Mutations in a nanobody designed against a bacterial DUF5615 domain-containing protein

The target was a bacterial DUF5615 domain-containing protein: MIRFLVDAHLPFRLVRLLRERGYDALHTSELPRGNATKDSEINALSLREKRVVVSKDADFIQSLILRGEPYKLLLVSTGNISNQVLEALFLEQLDVLCELLNTYRYVELGRAEIVAHL

The starting nanobody, numbered sequentially along its chain, was: QVQLQESGGGLVQPGGSLRLSCAASGFTSSKAVLSWVRQAPGEGREWVSSIKWNSSFKFYAKSVKGRFTIARDNVKNTLYLLMDSLKSDDTAVYYCAKGDGIVPGDLSSWGQGTQVTVSS

The two are predicted to dock like this:
């Protein structure tokens, strides 16, 4: 079963919803440095615990391609939508997202489409 | 039972366009995931694109994003792949497939395929 590490720029409620679905999910606000957690620390935890990093930050793409970190990336590229809309979209597509993440290391979630990379 | 029949393949020059069709029957369309999967000579099957029958939400491999568009017509039970800006790397047999997921190993029904050849 996929494990998640949700970046601080995404709502904590998303982690709660994932946990209600039975997933092992962490929010970066739960880490010792909280919202000050650096990307290198997120990448290290991702690799160590085999957690898919869920983030809006496209900078993770470069580190994934060049250095193979994080373990896997789910990039949220939905733009400015409400947290409620984002959470609903994420949960509606969750089964397919997890299926893709078993095969692909980089998956991008948009408003109307998902793109699987690497 | 489940029947999938592809058509619309052919020979096209680089930069050209094609529209593939897949006539689908024999399933409850409301929960199906329909997919295009391609196979070049001597290679494994490569997932291209999928759509849930009951949703307008679309799924693409990076290699075709921005060039290919998946679509469906639920009245005609037909899946389409609109292919633009074709490249030689797109040369393959294109299969329509149905399943509960999008990974090729989870696709339970397959068409016979239609050949697409991109050559100058």
């Amino acid at each position: 079963m996929i494990r998640f590490l949700v970046d601080a720029h995404l709502p904590f409620r998303l982690v709660r919803l994932l946990r209600e679905r039975g997933y092992d999910a962490l929010h970066t606000s739960e880490l010792p440095r909280g919202n000050a957690t650096k990307d290198s620390e997120i990448n290290a935890l991702s690799l160590r615990e085999k957690r898919v990093v869920v983030s809006k930050d496209a900078d993770f793409i470069q580190s994934l391609i060049l250095r193979g970190e994080p373990y896997k990336l789910l990039l949220v590229s939905t733009g400015n939508i409400s947290n409620q809309v984002l959470e609903a979209l994420f949960l509606e597509q969750l089964d397919v997202l997890c299926e893709l993440l078993n095969t692909y290391r980089y998956v991008e979630l948009g408003r109307a489409e998902i793109v699987a990379h690497l | 039972q489940v029947q999938l029949q592809e058509s619309g393949g052919g020979l096209v020059q680089p930069g050209g366009s094609l529209r593939l069709s897949c006539a689908a029957s024999g399933f409850t369309s409301s929960k199906a995931v329909l997919s295009w999967v391609r196979q070049a000579p001597g290679e494994g099957r490569e997932w291209v694109s999928s759509i849930k029958w009951n949703s307008s939400f679309k799924f693409y491999a990076k290699s075709v994003k921005g060039r290919f568009t998946i679509a469906r017509d639920n009245v005609k039970n037909t899946l389409y792949l609109l292919m633009d800006s074709l490249k030689s790397d797109d040369t393959a047999v294109y299969y329509c497939a149905k399943g509960d997921g999008i990974v090729p190993g989870d696709l339970s029904s397959w068409g016979q395929g239609t050949q697409v050849t991109v050559s100058s």

Every structure and effect on binding reported here came from computation rather than experiment.

Mutating binder residues Lys52 to Arg and Lys58 to Arg, both in CDR2, reduced predicted binding. Arg52 kept the hydrogen bond to target Gln93 and added a salt bridge with Asp95. Position 58 bonded to target Ala112 and Ile114 through its backbone, whichever side chain it carried. These contacts did not explain the decline, and the starting design remained the running best.

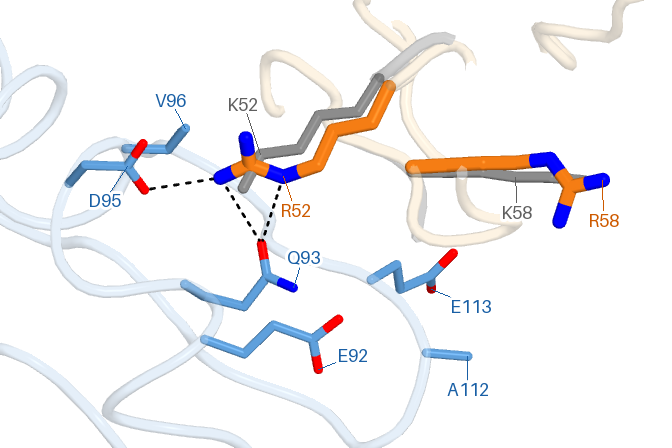
Lys52 to Arg and Lys58 to Arg, with old side chains in gray, new ones in orange, and target Gln93, Asp95 and Ala112 in blue. Each close-up shows one of several predicted models, with close polar atoms joined by dashes; the text goes by what most predictions agree on, which may be fewer bonds.

The mutant combining Phe57 to His in CDR2 with Asp106 to Glu in CDR3 ranked far worse. Phe57 had rested against target Leu89, Gln93 and the stretch from Arg111 to Ile114, while Asp106 lay near the similarly charged target Glu99. The mutant could not be placed reliably on the target. Histidine is smaller and more polar than phenylalanine, and glutamate retains the negative charge, so either could have contributed.

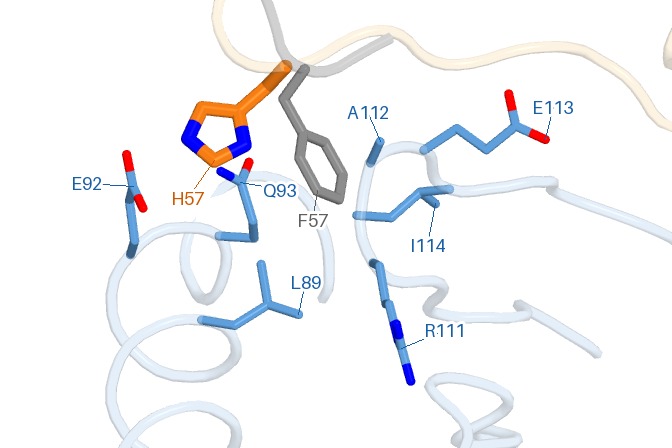
Phe57 to His, overlaid on the earlier pose, with target Leu89, Gln93 and Ile114.

Lys52 to Arg together with Ile102 to Val in CDR3 improved predicted binding. Arg52 retained the hydrogen bond to target Gln93 and gained another to the Glu92 backbone, plus a salt bridge with Asp95. Its broad, positively charged tip plausibly suited this acidic stretch of helix. The shorter Val102 still touched target Val96 and Leu100, and now leaned on Glu99 while keeping its backbone hydrogen bond to it. Both mutations entered the running best.

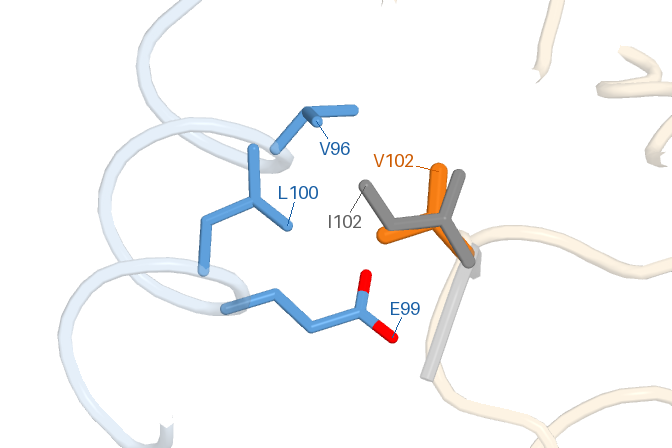
Ile102 to Val beside target Val96, Glu99 and Leu100.

Phe57 to Lys with Phe59 to Gln, both in CDR2, was expected to reduce affinity greatly. The two rings had covered neighboring hydrophobic parts of the target, with Phe57 reaching Leu89, Phe59 reaching Val96 and both meeting Ile114. No dependable model of the complex emerged, probably because charged or polar side chains were poor replacements on this surface.

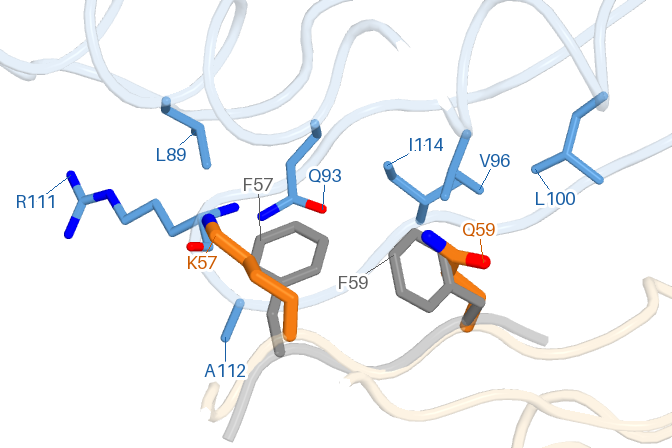
Phe57 to Lys and Phe59 to Gln, overlaid on the earlier pose, with target Leu89, Val96 and Ile114.

A mutant carrying Phe57 to Asp and, in CDR3, Gly101 to Asn was expected to be a weaker binder. The nanobody sat differently on the target, with Asp57 hydrogen-bonding to His117 instead of covering the patch around Leu89. Gly101 had grazed target Glu99, whereas Asn101 found no consistent partner. Losing the ring may have destabilized the original arrangement.

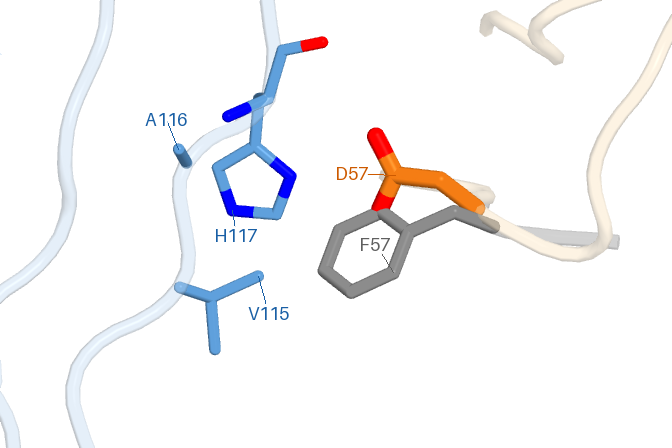
Phe57 to Asp, with the earlier binder overlaid on the new pose, near target Val115, Ala116 and His117.

Predicted binding was sharply reduced by Arg52 to Ser with Phe57 to Lys. The position of this mutant on the target was too uncertain for contacts to be assigned. Serine was probably too short to reproduce the bonds from Arg52 to target Glu92, Gln93 and Asp95, and lysine lacked the flat hydrophobic face of Phe57.

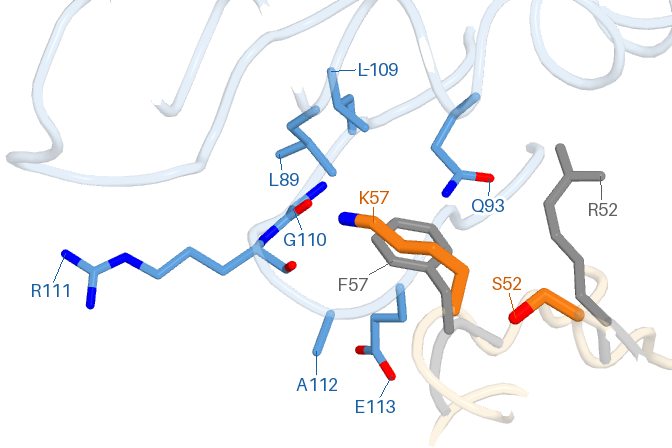
Arg52 to Ser and Phe57 to Lys, overlaid on the earlier pose, with target Leu89, Gln93 and Arg111.

Lys58 to Tyr with Asp106 to His ranked worse than the running best. Tyr58 preserved the backbone bonds to target Ala112 and Ile114, and His106 replaced the charge repulsion at target Glu99 with a hydrogen bond and close packing. Although these local contacts looked favorable, binder Arg52 lost its bond to the target Glu92 backbone, which may account for part of the decline.

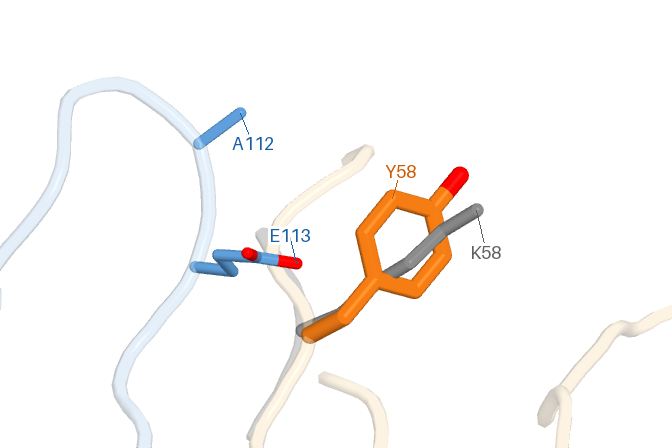
Lys58 to Tyr beside target Ala112 and Glu113.

Combining Lys58 to Arg with Val103 to Gly in CDR3 was expected to give a much weaker binder. Both positions kept their backbone hydrogen bonds, but glycine gave up the packing of valine against target Glu99. Binder Val102 also lost its bond to Glu99 and now touched target Asp95, while Arg52 lost its links to target Glu92 and Asp95. A more flexible CDR3 may have unsettled contacts along the helix.

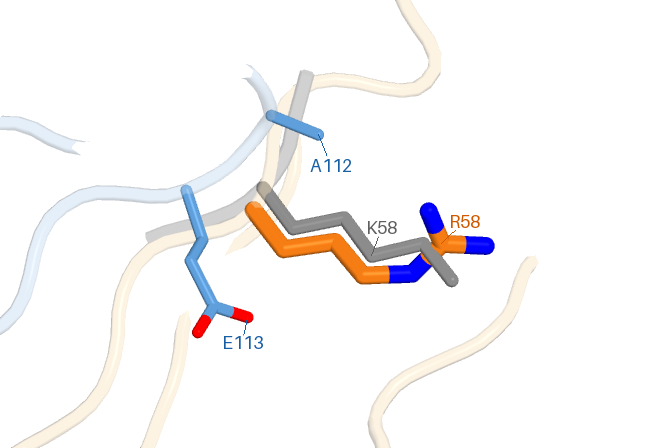
Lys58 to Arg beside target Ala112 and Glu113.

Phe59 to Met with Val102 to Leu greatly reduced predicted binding. Met59 still met target Val96 and Ile114, and Leu102 still met Val96 and Leu100, but position 102 no longer touched or hydrogen-bonded to target Glu99. Because both replacements were hydrophobic, the result suggested that side-chain shape also mattered around Val96.

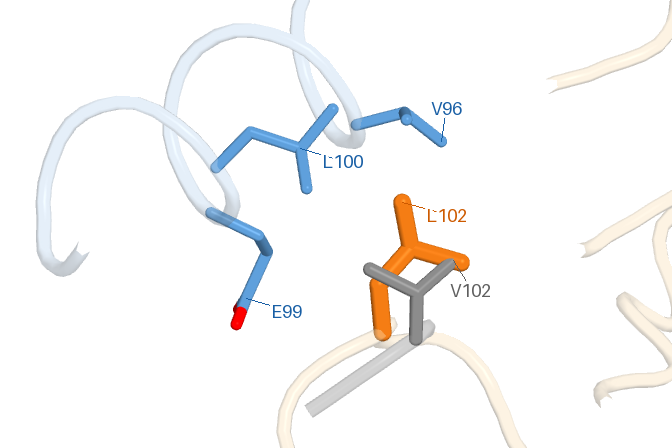
Val102 to Leu with target Val96, Glu99 and Leu100.

The mutant with Phe59 to Leu and Val103 to Thr ranked far worse. Leu59 retained contact with target Val96 and Ile114, and Thr103 added a hydrogen bond to target Glu99. Binder Phe57 and Asp106 even gained packing against target Leu109 and Glu99, respectively. The contacts offered no clear explanation, although leucine may have filled the space less fully than the ring.

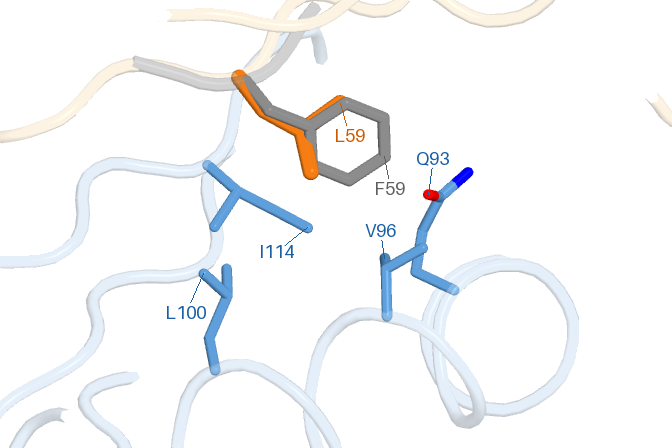
Phe59 to Leu among target Gln93, Val96, Leu100 and Ile114.

Arg52 to Lys with Phe59 to His was expected to reduce affinity. Lys52 held on to target Glu92 and Asp95 but lost the hydrogen bond to Gln93. His59 formed its own bond to Gln93 while staying against target Val96 and Ile114. A polar ring may have been less suited to those hydrophobic neighbors, though the effects of the two mutations could not be separated.

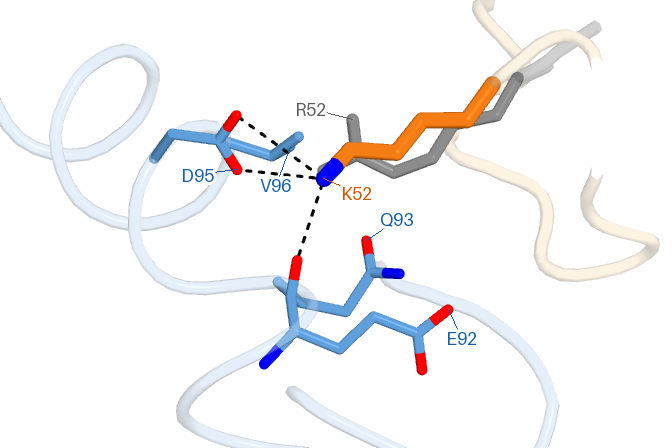
Arg52 to Lys with target Glu92, Gln93, Asp95 and Val96.

With Arg52 to Ser and Val103 to Arg, predicted binding was much reduced. No reliable bound arrangement was found. Arginine at 103 might in principle have paired with target Glu99, where valine had rested, but any such benefit apparently failed to offset its bulk or the removal of the Arg52 bonds to target Glu92, Gln93 and Asp95.

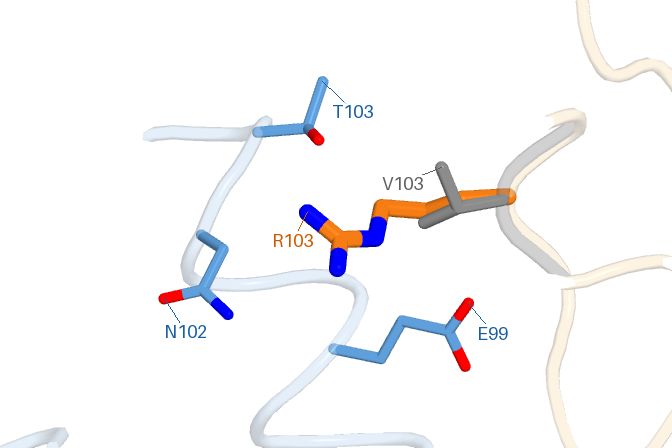
Binder Val103 to Arg near target Glu99, Asn102 and Thr103.

Trp53 to Ala in CDR2 with Val103 to Leu was expected to enhance affinity. Leu103 kept the backbone bond and packing at target Glu99 and also reached Leu100, plausibly extending the hydrophobic contact with the helix. In the binder framework, Trp47 and Tyr60 gained packing against target Ala116 and Glu113, respectively. Neither residue at position 53 consistently touched the target, but an indirect contribution remained possible. Both mutations were carried forward.

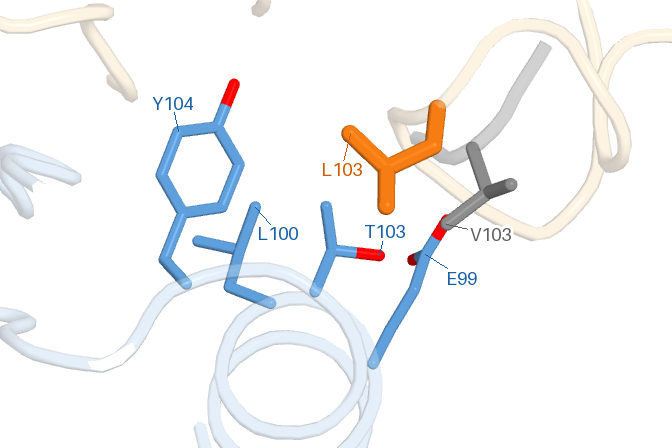
Binder Val103 to Leu with target Glu99, Leu100, Thr103 and Tyr104.

Ser56 to Tyr and Phe57 to Tyr, adjacent in CDR2, left predicted binding essentially unchanged. Position 56 only brushed target Ala112 in either form. Tyr57 preserved the contacts of phenylalanine, touched target Arg111 and hydrogen-bonded to the backbones of Gly110 and Glu113. The site appeared to tolerate tyrosine, with the new bonds perhaps only repaying the cost of removing its hydroxyl from water. Neither mutation was kept.

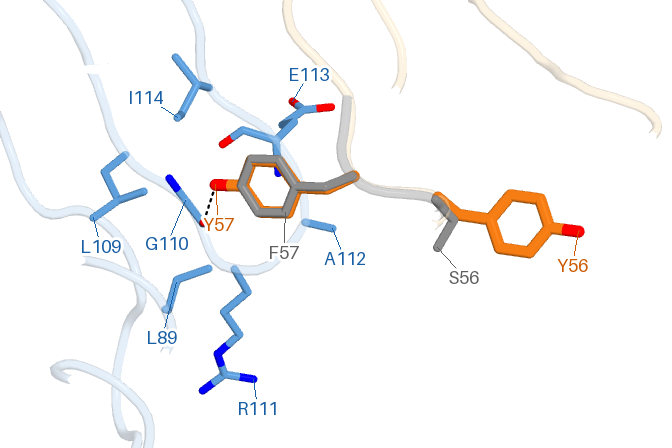
Ser56 to Tyr and Phe57 to Tyr with target Leu89, Gly110, Ala112 and Glu113.

Ser56 to Asn with Asp106 to Ser ranked better and became the running best. Asn56, like serine, made only marginal contact with target Ala112. Asp106 had pressed a negative charge against target Glu99, whereas the neutral Ser106 formed a hydrogen bond to it. Relief of that repulsion was a plausible reason for the gain, although neither mutation was examined alone.

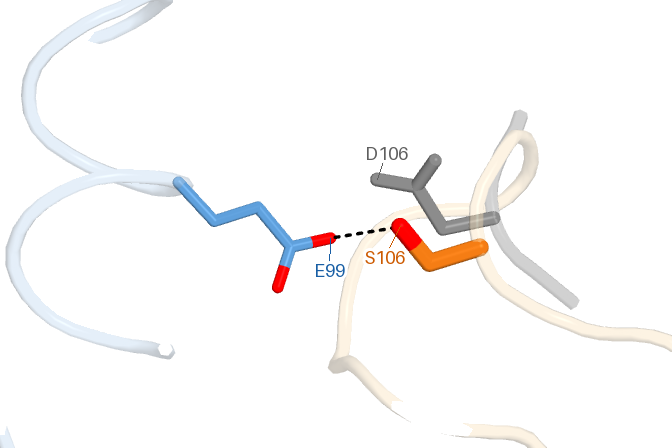
Asp106 to Ser beside target Glu99.

The mutant bearing Arg52 to Gly and Phe57 to Ser was expected to be a far weaker binder. Gly52 made none of the former bonds to target Glu92, Gln93 and Asp95. Ser57 hydrogen-bonded to Gln93 but gave up the packing that had spanned target Leu89 and Ile114. The two small residues probably left CDR2 with too little hold on the target.

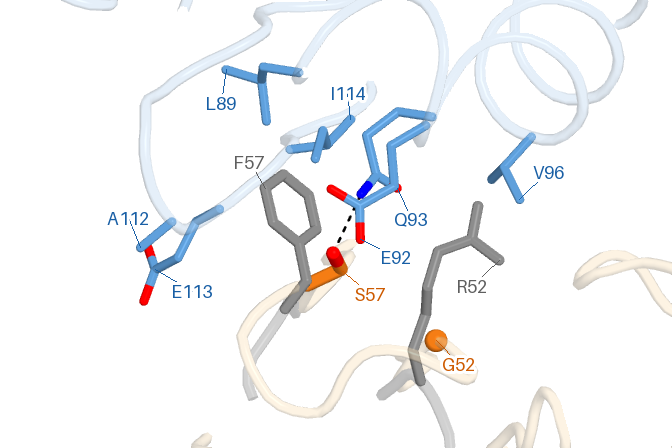
Arg52 to Gly and Phe57 to Ser with target Leu89, Glu92, Gln93 and Ile114.

In the binder's CDR3, Asp100 to His with Val102 to Tyr strongly reduced predicted binding. His100 lost a glancing contact with target Asp95. Tyr102 kept its backbone bond and lay against target Val96 and Glu99, but no longer against Leu100. Binder Leu103 gained contact with target Thr103, while the salt bridge from Arg52 to target Asp95 disappeared. The large ring may have shifted the loop on the helix.

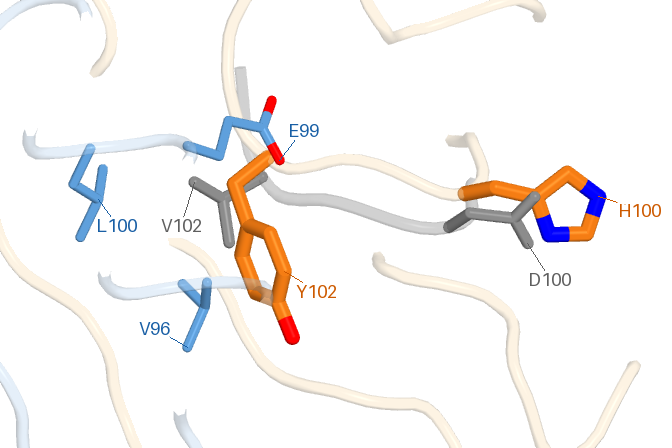
Binder Asp100 to His and Val102 to Tyr with target Val96, Glu99 and Leu100.

Phe57 to Arg with Gly101 to Asn ranked far worse. Arg57 touched target Gln93 and Ala112 and bonded to the Arg111 and Ala112 backbones, but lost contact with Leu89, Glu113 and Ile114. Asn101 reached farther than glycine, bonding to the target Asp95 backbone and resting on Val96 and Glu99. These additions apparently could not replace the hydrophobic packing of the ring.

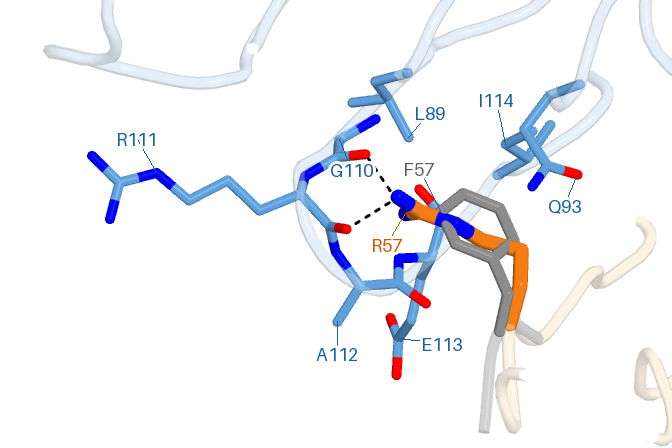
Phe57 to Arg with target Leu89, Gln93, Arg111, Ala112 and Ile114.

Arg52 to Leu with Phe57 to Asn was expected to reduce affinity substantially. Leu52 could not make the polar bonds of arginine and merely skimmed target Val96. Asn57 hydrogen-bonded to target Glu92 and Gln93 but no longer covered Leu89 or Ile114. Each site seemed to have received the kind of chemistry better suited to the other.

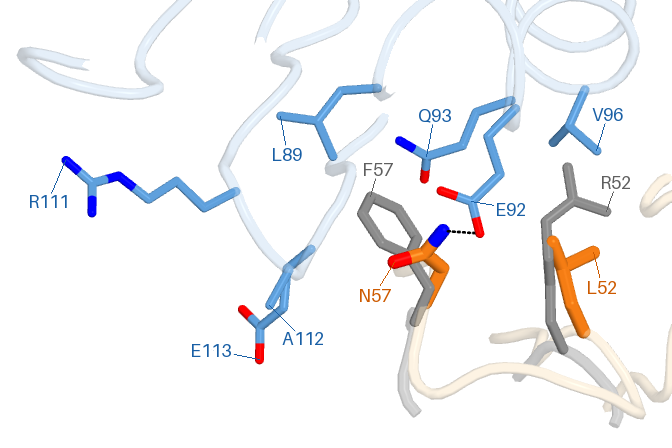
Arg52 to Leu and Phe57 to Asn with target Leu89, Glu92, Gln93 and Val96.

The best design overall carried Lys52 to Arg, Trp53 to Ala, Ser56 to Asn, Ile102 to Val, Val103 to Leu and Asp106 to Ser. It ranked far better than the starting nanobody, and its interface was predicted with confidence.

Its sequence was: QVQLQESGGGLVQPGGSLRLSCAASGFTSSKAVLSWVRQAPGEGREWVSSIRANSNFKFYAKSVKGRFTIARDNVKNTLYLLMDSLKSDDTAVYYCAKGDGVLPGSLSSWGQGTQVTVSS

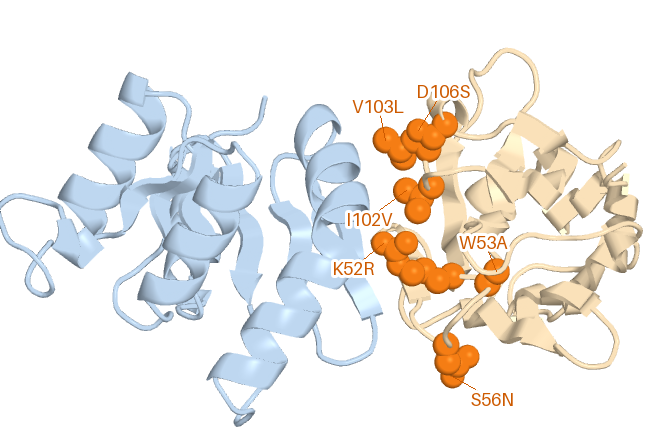
The final complex, with the target in pale blue, the binder in pale orange and side chains that differ from the start as orange spheres.

Taken together, the predictions favored a binder that paired its backbone with a target strand and covered the neighboring helix with side chains. Binder Lys58, Tyr60 and Lys62 supplied the backbone bonds to target Ala112, Ile114 and Ala116. Framework Trp47 lay against target Leu100, Tyr104 and Ala116, and Lys65 formed a salt bridge with target Glu113, though neither was varied. In CDR2, the preferred combination was phenylalanine, or possibly tyrosine, at 57 over target Leu89 and Ile114, phenylalanine at 59 against Val96 and Ile114, and arginine at 52 facing Glu92, Gln93 and Asp95. In CDR3, it was a compact valine at 102 and leucine at 103 against target Leu100, both with backbone bonds to Glu99, and a small, neutral hydrogen-bonding residue at 106.

The predictions disfavored mutants with small or charged residues at 57, substitutes for phenylalanine at 59, short or nonpolar residues at 52, or a bulky ring at 102, and they suggested avoiding a negative charge beside target Glu99. Because mutations came in pairs, these preferences remained inferences, but added hydrogen bonds repeatedly failed to compensate for lost hydrophobic packing.